Designing a minibinder against subtilisin inhibitor 1

The target was subtilisin inhibitor 1 from Pentapetalae, possibly a single domain of it.

Target sequence: MAEEDSKQNAISNDQPQQPLPTLPGYRYGGGGSGERKTWPELVGLTSEEAERRIKEEIPGVNVHVIPPDYFVTMDFRTDRVRIFTDSSGKVSRAPMIG

Starting binder: QLLEELKGYSLSEKERIMMIRALIVRRYAERYGLSQRPRDMIELMIEVLKQGGNSEFALEAMEDNYEKLVKLVEKAKAAHQ

Predicted structure:
Amino acid sequence: MAEEDSKQNAISNDQPQQPLPTLPGYRYGGGGSGERKTWPELVGLTSEEAERRIKEEIPGVNVHVIPPDYFVTMDFRTDRVRIFTDSSGKVSRAPMIG
Amino acid sequence: QLLEELKGYSLSEKERIMMIRALIVRRYAERYGLSQRPRDMIELMIEVLKQGGNSEFALEAMEDNYEKLVKLVEKAKAAHQ
């Protein structure tokens, strides 16, 4: 899954540059119930600092920074943390595994 | 007509609501000429909803995408004036 690189290249949804995955073998809709690790203490930090702290806690985790107006995939991953940011690059909601 | 498209799918109530939202936003995306990326996301959401059995996580992701799609429609509609 290469969503990290493609999502970080867009400034606004008015000018999307890459198609979204539509692969037939794409698995989504399952998983994600139950306990999810969250980081509510990171809200308000820069995404760079939040990513650093998450990777210190879980080395090897895949961090995806999601700017405003980016779409997200509907699959659940136990090895991924999305960091949603506001327009100033600050974490806008508690990051979570998923 | 939207209800006819819902027939034949075994959808939960939350999935049914999101499917109605996706079908409406698809119509507006066509009307106001949204670019390919949001159109692809709308079709992907519809495909995933058709599978049924979507988790709360998947539906939350769809809600995030839906909110962004509505904003894009609103921008495109204003530009048509």

Every structure here was computed, and every outcome is a prediction from a modelled interface, not a measurement.

Step 1. In this run, F57I appeared to compromise predicted binding relative to the starting design. The binder's Phe57, on helix 4, had lain against target Arg36, Asp75, Phe76 and Gly98. Isoleucine kept most of these but lost Asp75, and the binder shifted, bringing its Asp64 against target Phe84. A short, branched side chain presumably could not cover this site as a flat ring did. The starting design remained the running best.

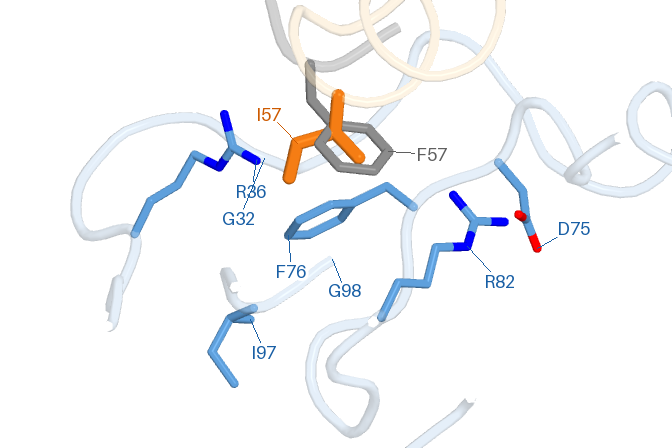
F57I beside target Arg36, Asp75, Phe76 and Gly98, with the old side chain in gray, the new one in orange and the target's residues in blue. These views use one predicted model apiece and draw its polar contacts as dashes; only those that persist from model to model count as bonds in the text.

Step 2. The P38L variant was predicted to bind far less strongly than the running best. Pro38, on binder helix 3, had rested against target Phe71, and with leucine there the binder could no longer be placed with confidence. Both side chains are hydrophobic, so the loss may have come from leucine's extra bulk or from giving up proline's hold on the backbone. The replacement was dropped.

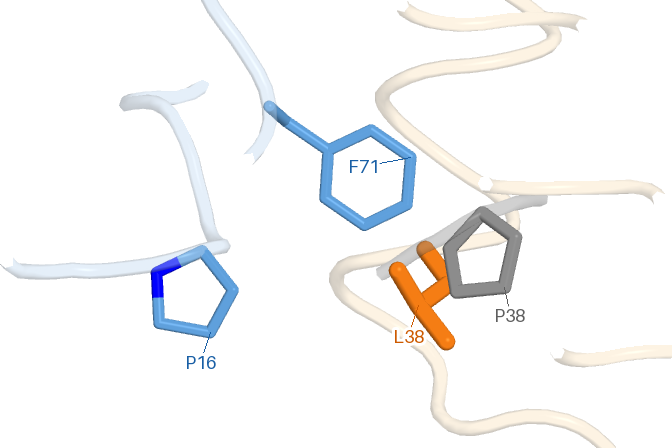
P38L shown with target Pro16 and Phe71.

Step 3. When R37Q+F57S+E60L was applied, the modelled hold on the target weakened sharply, and no reliable complex emerged. Binder Arg37 had lain along target Pro16, Leu20 and Phe71 and hydrogen-bonded to the backbone of Gln18, while binder Glu60 had formed a salt bridge with target Arg36. The variant took away both charges along with the ring at 57. Any of these losses could have mattered, and none of the replacements was kept.

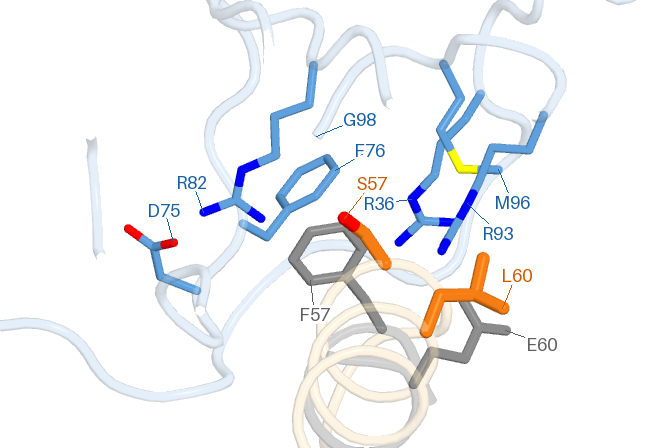
F57S and E60L with target Arg36, Asp75, Phe76, Arg93 and Met96.

Step 4. N54F appeared to reduce predicted binding. Asn54 sat in a binder loop with no steady contact, and the phenylalanine did reach target Leu20. But the binder moved, so that its Pro38 left target Phe71 and its Phe57 left target Asp75 and Gly98. The new hydrophobic contact seems to have cost more than it brought, and Asn54 stayed.

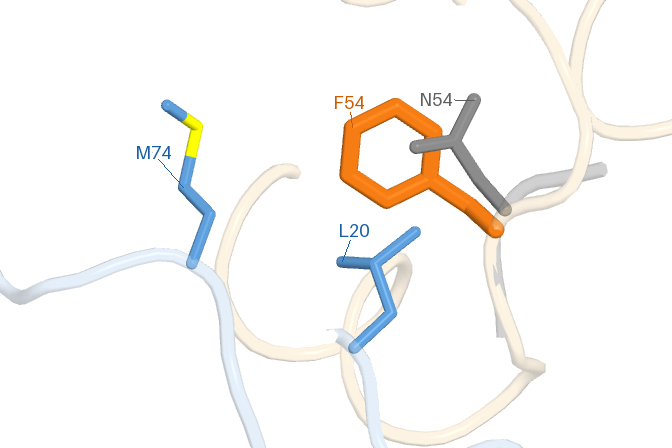
N54F near target Leu20 and Met74, with the old binder laid onto the new pose.

Step 5. The M41L+E60R variant was expected to bind much less strongly. On helix 3, Leu41 kept the methionine's contact with target Phe71 and added Leu20. On helix 4, Arg60 gave up the salt bridge to target Arg36 and only grazed Arg93 and Met96, while binder Phe57 also came away from Arg36. A positive charge introduced near the target's arginines was the likelier culprit, though it was not tested alone. The running best stood.

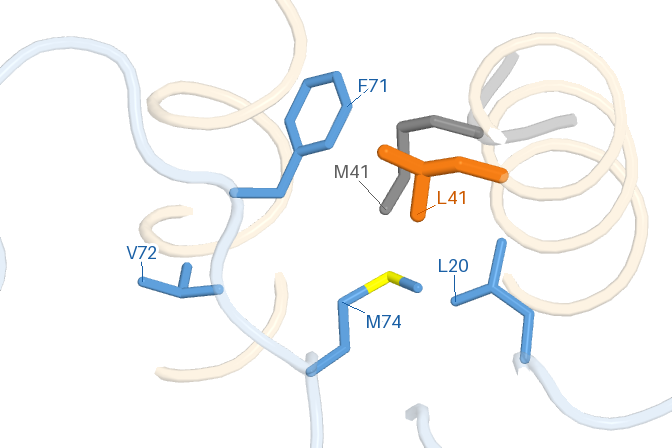
M41L with target Leu20, Phe71, Val72 and Met74.

Step 6. With V48M+D64A, the predicted association weakened. Binder Val48 had touched both Tyr28 and Met74 of the target, whereas Met48 touched only Met74. Ala64 lost the aspartate's salt bridge to target Arg93 and lay against Phe84 instead. In the shifted complex, binder Glu67 took over the pairing with Arg93, but this evidently did not make up for the other changes. Neither replacement was carried forward.

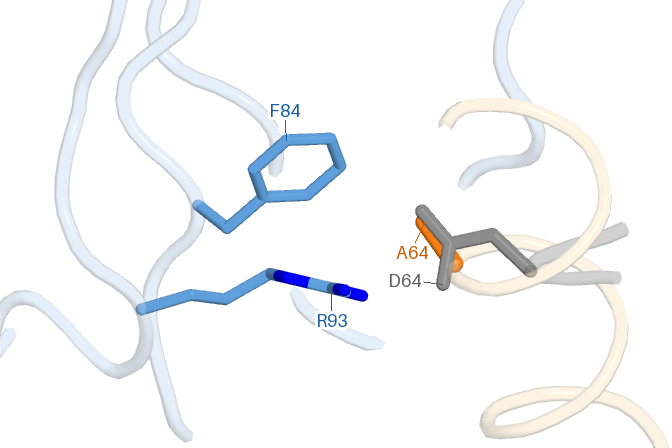
D64A between target Phe84 and Arg93.

Step 7. R37Q+F57E+N65W appeared to damage predicted binding severely, leaving no trustworthy placement of the binder. Besides changing Arg37 and Phe57, it removed Asn65 on helix 4, which had touched target Phe71 and hydrogen-bonded to the backbone of Val72. An amide that close to the target's main chain may leave little room for tryptophan, and glutamate would not reproduce the ring packing at 57. The effects could not be separated, and the set was discarded.

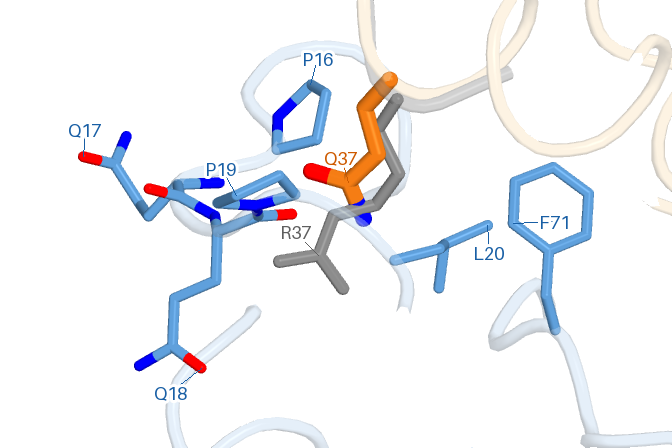
R37Q by target Pro16, Gln18, Leu20 and Phe71, with the variant laid onto the earlier design's pose.

Step 8. The E60A+L72M variant was predicted to bind about as strongly as the running best. Ala60 made no steady contact, so the salt bridge to target Arg36 was gone. Binder Leu72 had only brushed target Asp14 and Phe71, while Met72 settled against Asn13 and Phe71. Elsewhere, binder Arg37 gained target Gln17, Phe57 lost Arg36, and Lys68 lost Phe71. Either the salt bridge was worth little or the gains offset it, which suggested that step 5 involved more than its loss. The starting design was retained.

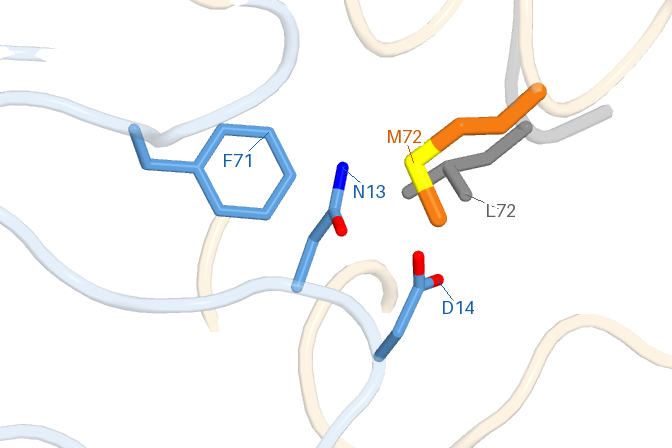
L72M with target Asn13, Asp14 and Phe71.

Step 9. When R37N+F57G was applied, predicted binding fell steeply and the complex could not be modelled with confidence. Asparagine lacks the reach that had let binder Arg37 run along target Pro16 and Leu20. Glycine left no side chain to meet target Arg36 and Phe76, and it also tends to destabilize a helix. As in steps 3 and 7, both positions changed together, so the blame could not be divided. Both replacements were dropped.

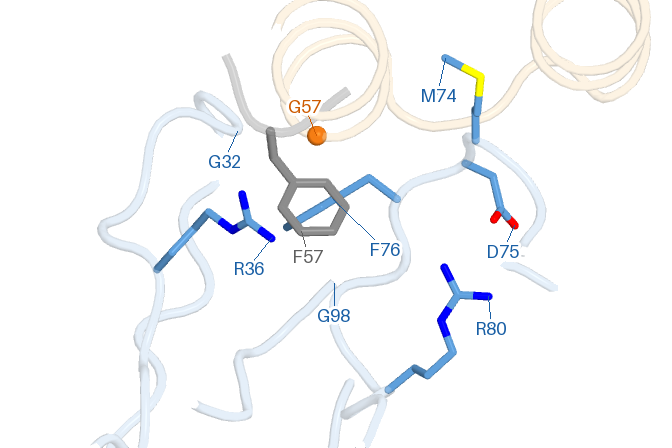
F57G amid target Arg36, Met74, Asp75, Phe76 and Gly98.

Step 10. E47Y+N65F appeared to cost a great deal of predicted binding, again with no dependable complex. Glu47, on binder helix 3, had made no steady contact, so suspicion fell mainly on position 65. Phenylalanine cannot make the asparagine's hydrogen bond to the backbone of target Val72 and might crowd Phe71. That reading fitted the tryptophan in step 7, although neither ring was tried alone. The running best was unchanged.

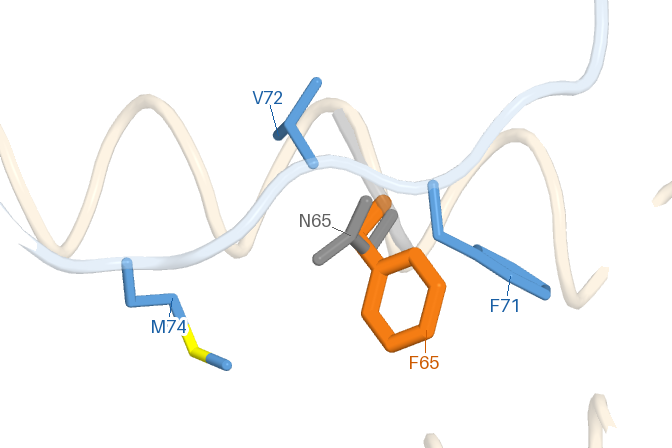
N65F by target Phe71, Val72 and Met74, with the variant laid onto the earlier design's pose.

Step 11. The L44I+D64I variant was predicted to bind more strongly. Ile44, on helix 3, kept target Met74 but lost Tyr28. Ile64 traded the aspartate's salt bridge for packing against target Phe84 and Arg93, and binder Glu67 again took up the pairing with Arg93. As the binder shifted, its Lys68 left target Asp69 and gained hydrogen bonds to the backbone of Pro67 and Pro68, while its Phe57 lost Asp75 and Gly98. Isoleucine plausibly covered Phe84 better than the alanine of step 6, but the accompanying replacements differed, so the credit belonged to the pair. This became the running best.

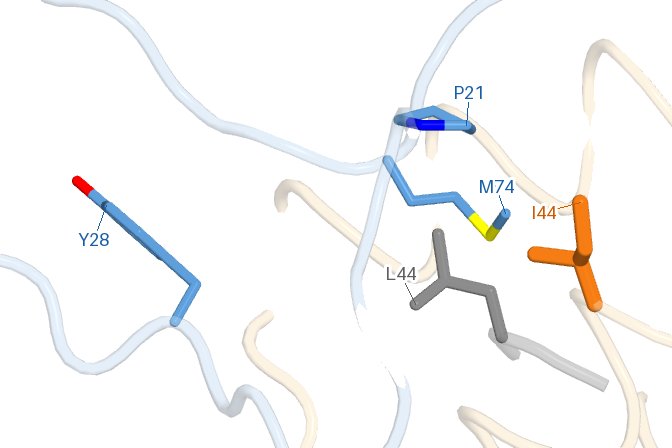
L44I with target Pro21, Tyr28 and Met74.

Step 12. With L34R+A61F+K68L, the modelled association weakened drastically, and the binder found no convincing position. Leu34 lay in a binder loop without steady contact, and Ala61 sat against target Met74. Binder Lys68 had packed along target Pro68, Tyr70 and Phe71 while hydrogen-bonding to the backbone of Pro67, Pro68 and Tyr70. Leucine has no amino group for such bonds, and a rigid ring at 61 may have fitted poorly, but neither explanation was isolated. The set was rejected.

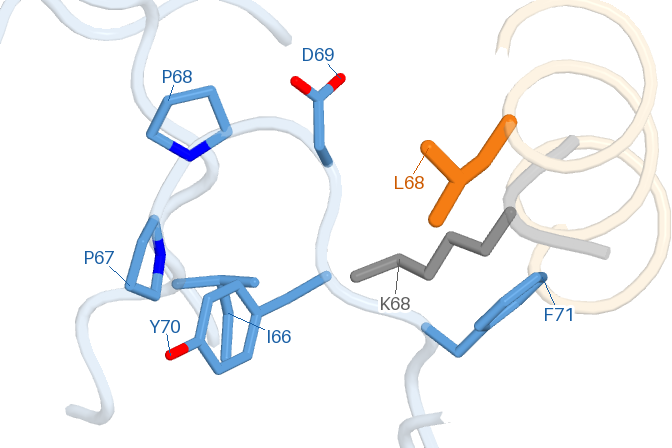
K68L alongside target Pro67, Pro68, Asp69, Tyr70 and Phe71.

Step 13. P38N appeared to weaken predicted binding. Asn38 still touched target Phe71, as the proline had, though the binder shifted, so the contacts alone did not explain the result. Together with step 2, it suggested that proline's compact, nonpolar ring or its backbone constraint suited this place better than either alternative. Pro38 was kept.

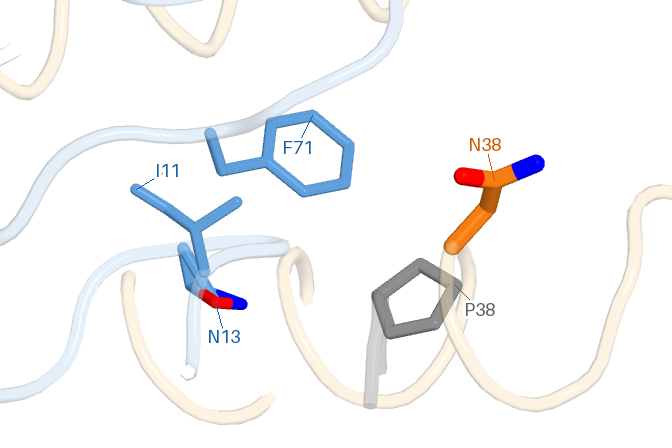
P38N with target Ile11, Asn13 and Phe71.

Step 14. The Q1N+F57Y+K77R variant was expected to bind more strongly. Binder positions 1 and 77 made no steady contact before or after, and Tyr57 lay against target Arg36 and Phe76 just as Phe57 had. The binder shifted, but no new contact accounted for the gain. The tyrosine was the natural candidate, being the only replacement at the interface, yet it was not tested alone. All three went into the running best.

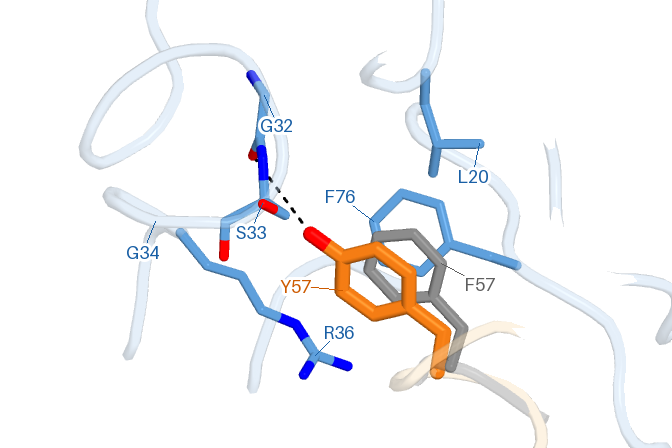
F57Y near target Gly32, Ser33, Arg36 and Phe76, with the old binder laid onto the new pose.

Step 15. When A61M was applied, predicted binding strengthened. Ala61, on helix 4, had reached only target Met74, whereas the methionine spanned Val72, Met74 and Phe84. The binder resettled, and its Tyr57 gained packing against target Asp75 and Met96 and a hydrogen bond to Arg82. In exchange, binder Met45 left target Met74, and Lys68 lost its bonds to the backbone of Pro67 and Pro68. This replacement stood alone, so the gain was its own. A flexible chain probably filled hydrophobic space that alanine left empty, in a way the phenylalanine of step 12 may not have managed. It joined the running best.

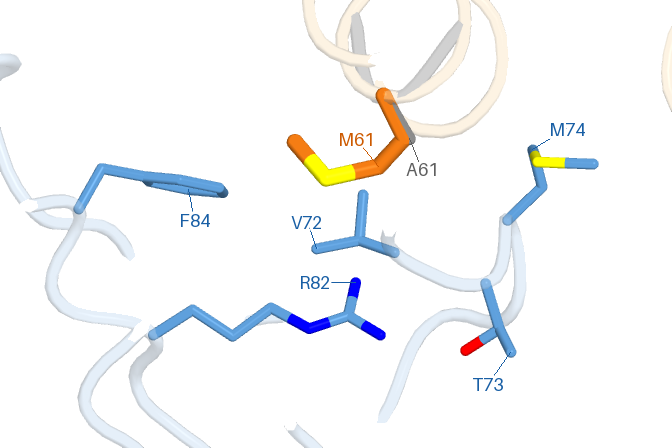
A61M with target Val72, Met74, Arg82 and Phe84, with the old binder laid onto the new pose.

Step 16. Y32L+R37S+L72Y appeared to compromise predicted binding heavily. By now binder Arg37 lay against target Asn9 and Ala10, and the serine only skimmed Asn9 and Phe71. Position 32, on binder helix 2, stayed clear of the target, and Tyr72 lost the leucine's faint contact with Phe71. The binder shifted and its Pro38 left Phe71. Contacts gained from binder Ile44 to target Met74 and from Lys68 to the Pro67 backbone evidently did not compensate, and nothing was carried forward.

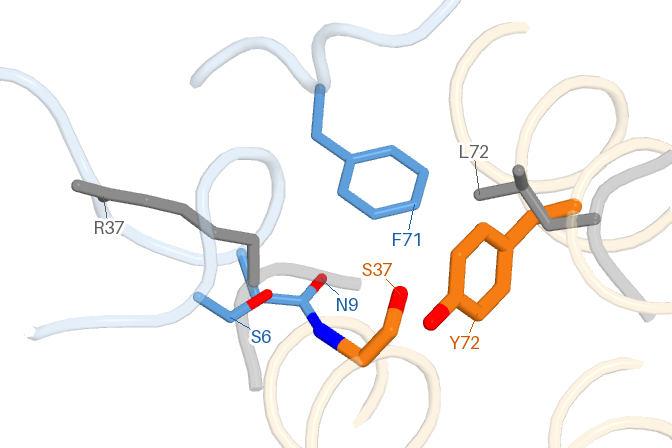
R37S and L72Y with target Ser6, Asn9 and Phe71, with the old binder laid onto the new pose.

Step 17. The L34E+S35N+R37N variant was predicted to bind far less strongly. Binder loop positions 34 and 35 had no steady contact in either form, and Asn37 scarcely reached target Ala10. In the shifted complex, binder Pro38 and Met41 both left target Phe71, while Met41 and Ile44 met Met74 and Asn54 met Phe76. As in step 16, a shorter residue at 37 coincided with helix 3 slipping off Phe71, hinting that the arginine helped hold it there. The running best was retained.

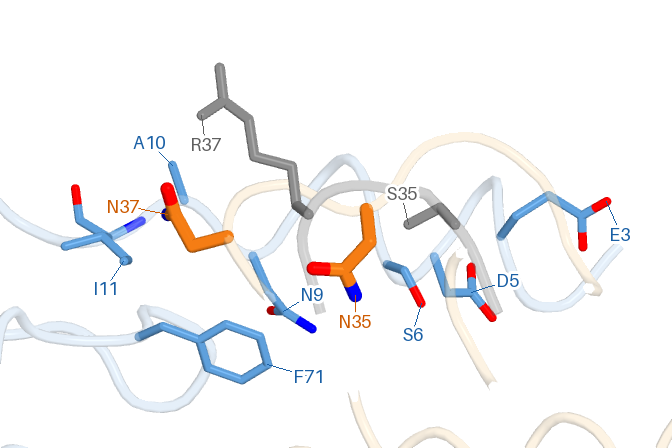
R37N and S35N with target Ser6, Asn9, Ala10 and Phe71.

The best design overall was the one from step 15, carrying Q1N+L44I+F57Y+A61M+D64I+K77R. It was predicted to bind far better than the start, with a confidently modelled interface.

Final binder: NLLEELKGYSLSEKERIMMIRALIVRRYAERYGLSQRPRDMIEIMIEVLKQGGNSEYALEMMEINYEKLVKLVEKARAAHQ

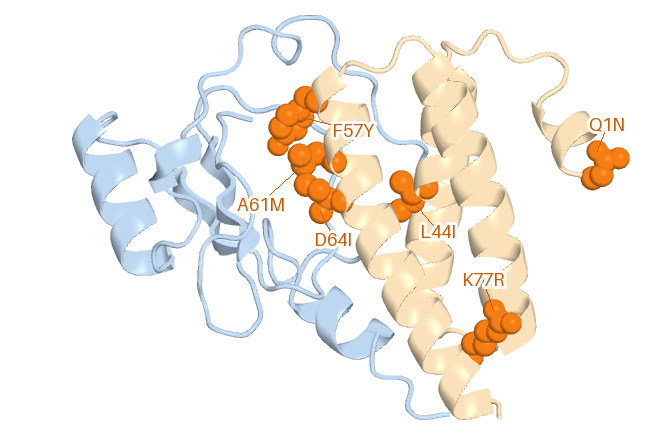
The whole final complex, with the target in pale blue, the binder in pale orange and the side chains that differ from the start as orange spheres.

The predictions favored a binder that covered the target's exposed hydrophobic residues with helices 3 and 4. Target Phe71 was enclosed by binder Pro38, Met41, Asn65, Lys68 and Leu69, and target Met74 by Val48, Met61 and Met62. The clearest single gain came from a long, flexible, nonpolar side chain at 61 that also reached target Val72 and Phe84. Isoleucine at 64, favored together with Ile44, extended that cover. Position 57 did best with an aromatic ring against target Arg36 and Phe76, and tyrosine could also hydrogen-bond to Arg82 and the Gly98 backbone.

Around this core, the models favored proline at 38, a long arginine at 37, and Asn65 and Lys68 as hydrogen-bonding partners for the backbone of target Val72 and Tyr70. Binder Glu60 and Glu67 paired with target Arg36 and Arg93, although the Glu60 bridge seemed dispensable in one variant. The predictions argued against replacing Pro38, losing the ring at 57, or adding a ring at 54. Less certainly, since these changes came only in combinations, they also disfavored shorter residues at 37, a positive charge at 60, bulky rings at 61 or 65, and leucine at 68.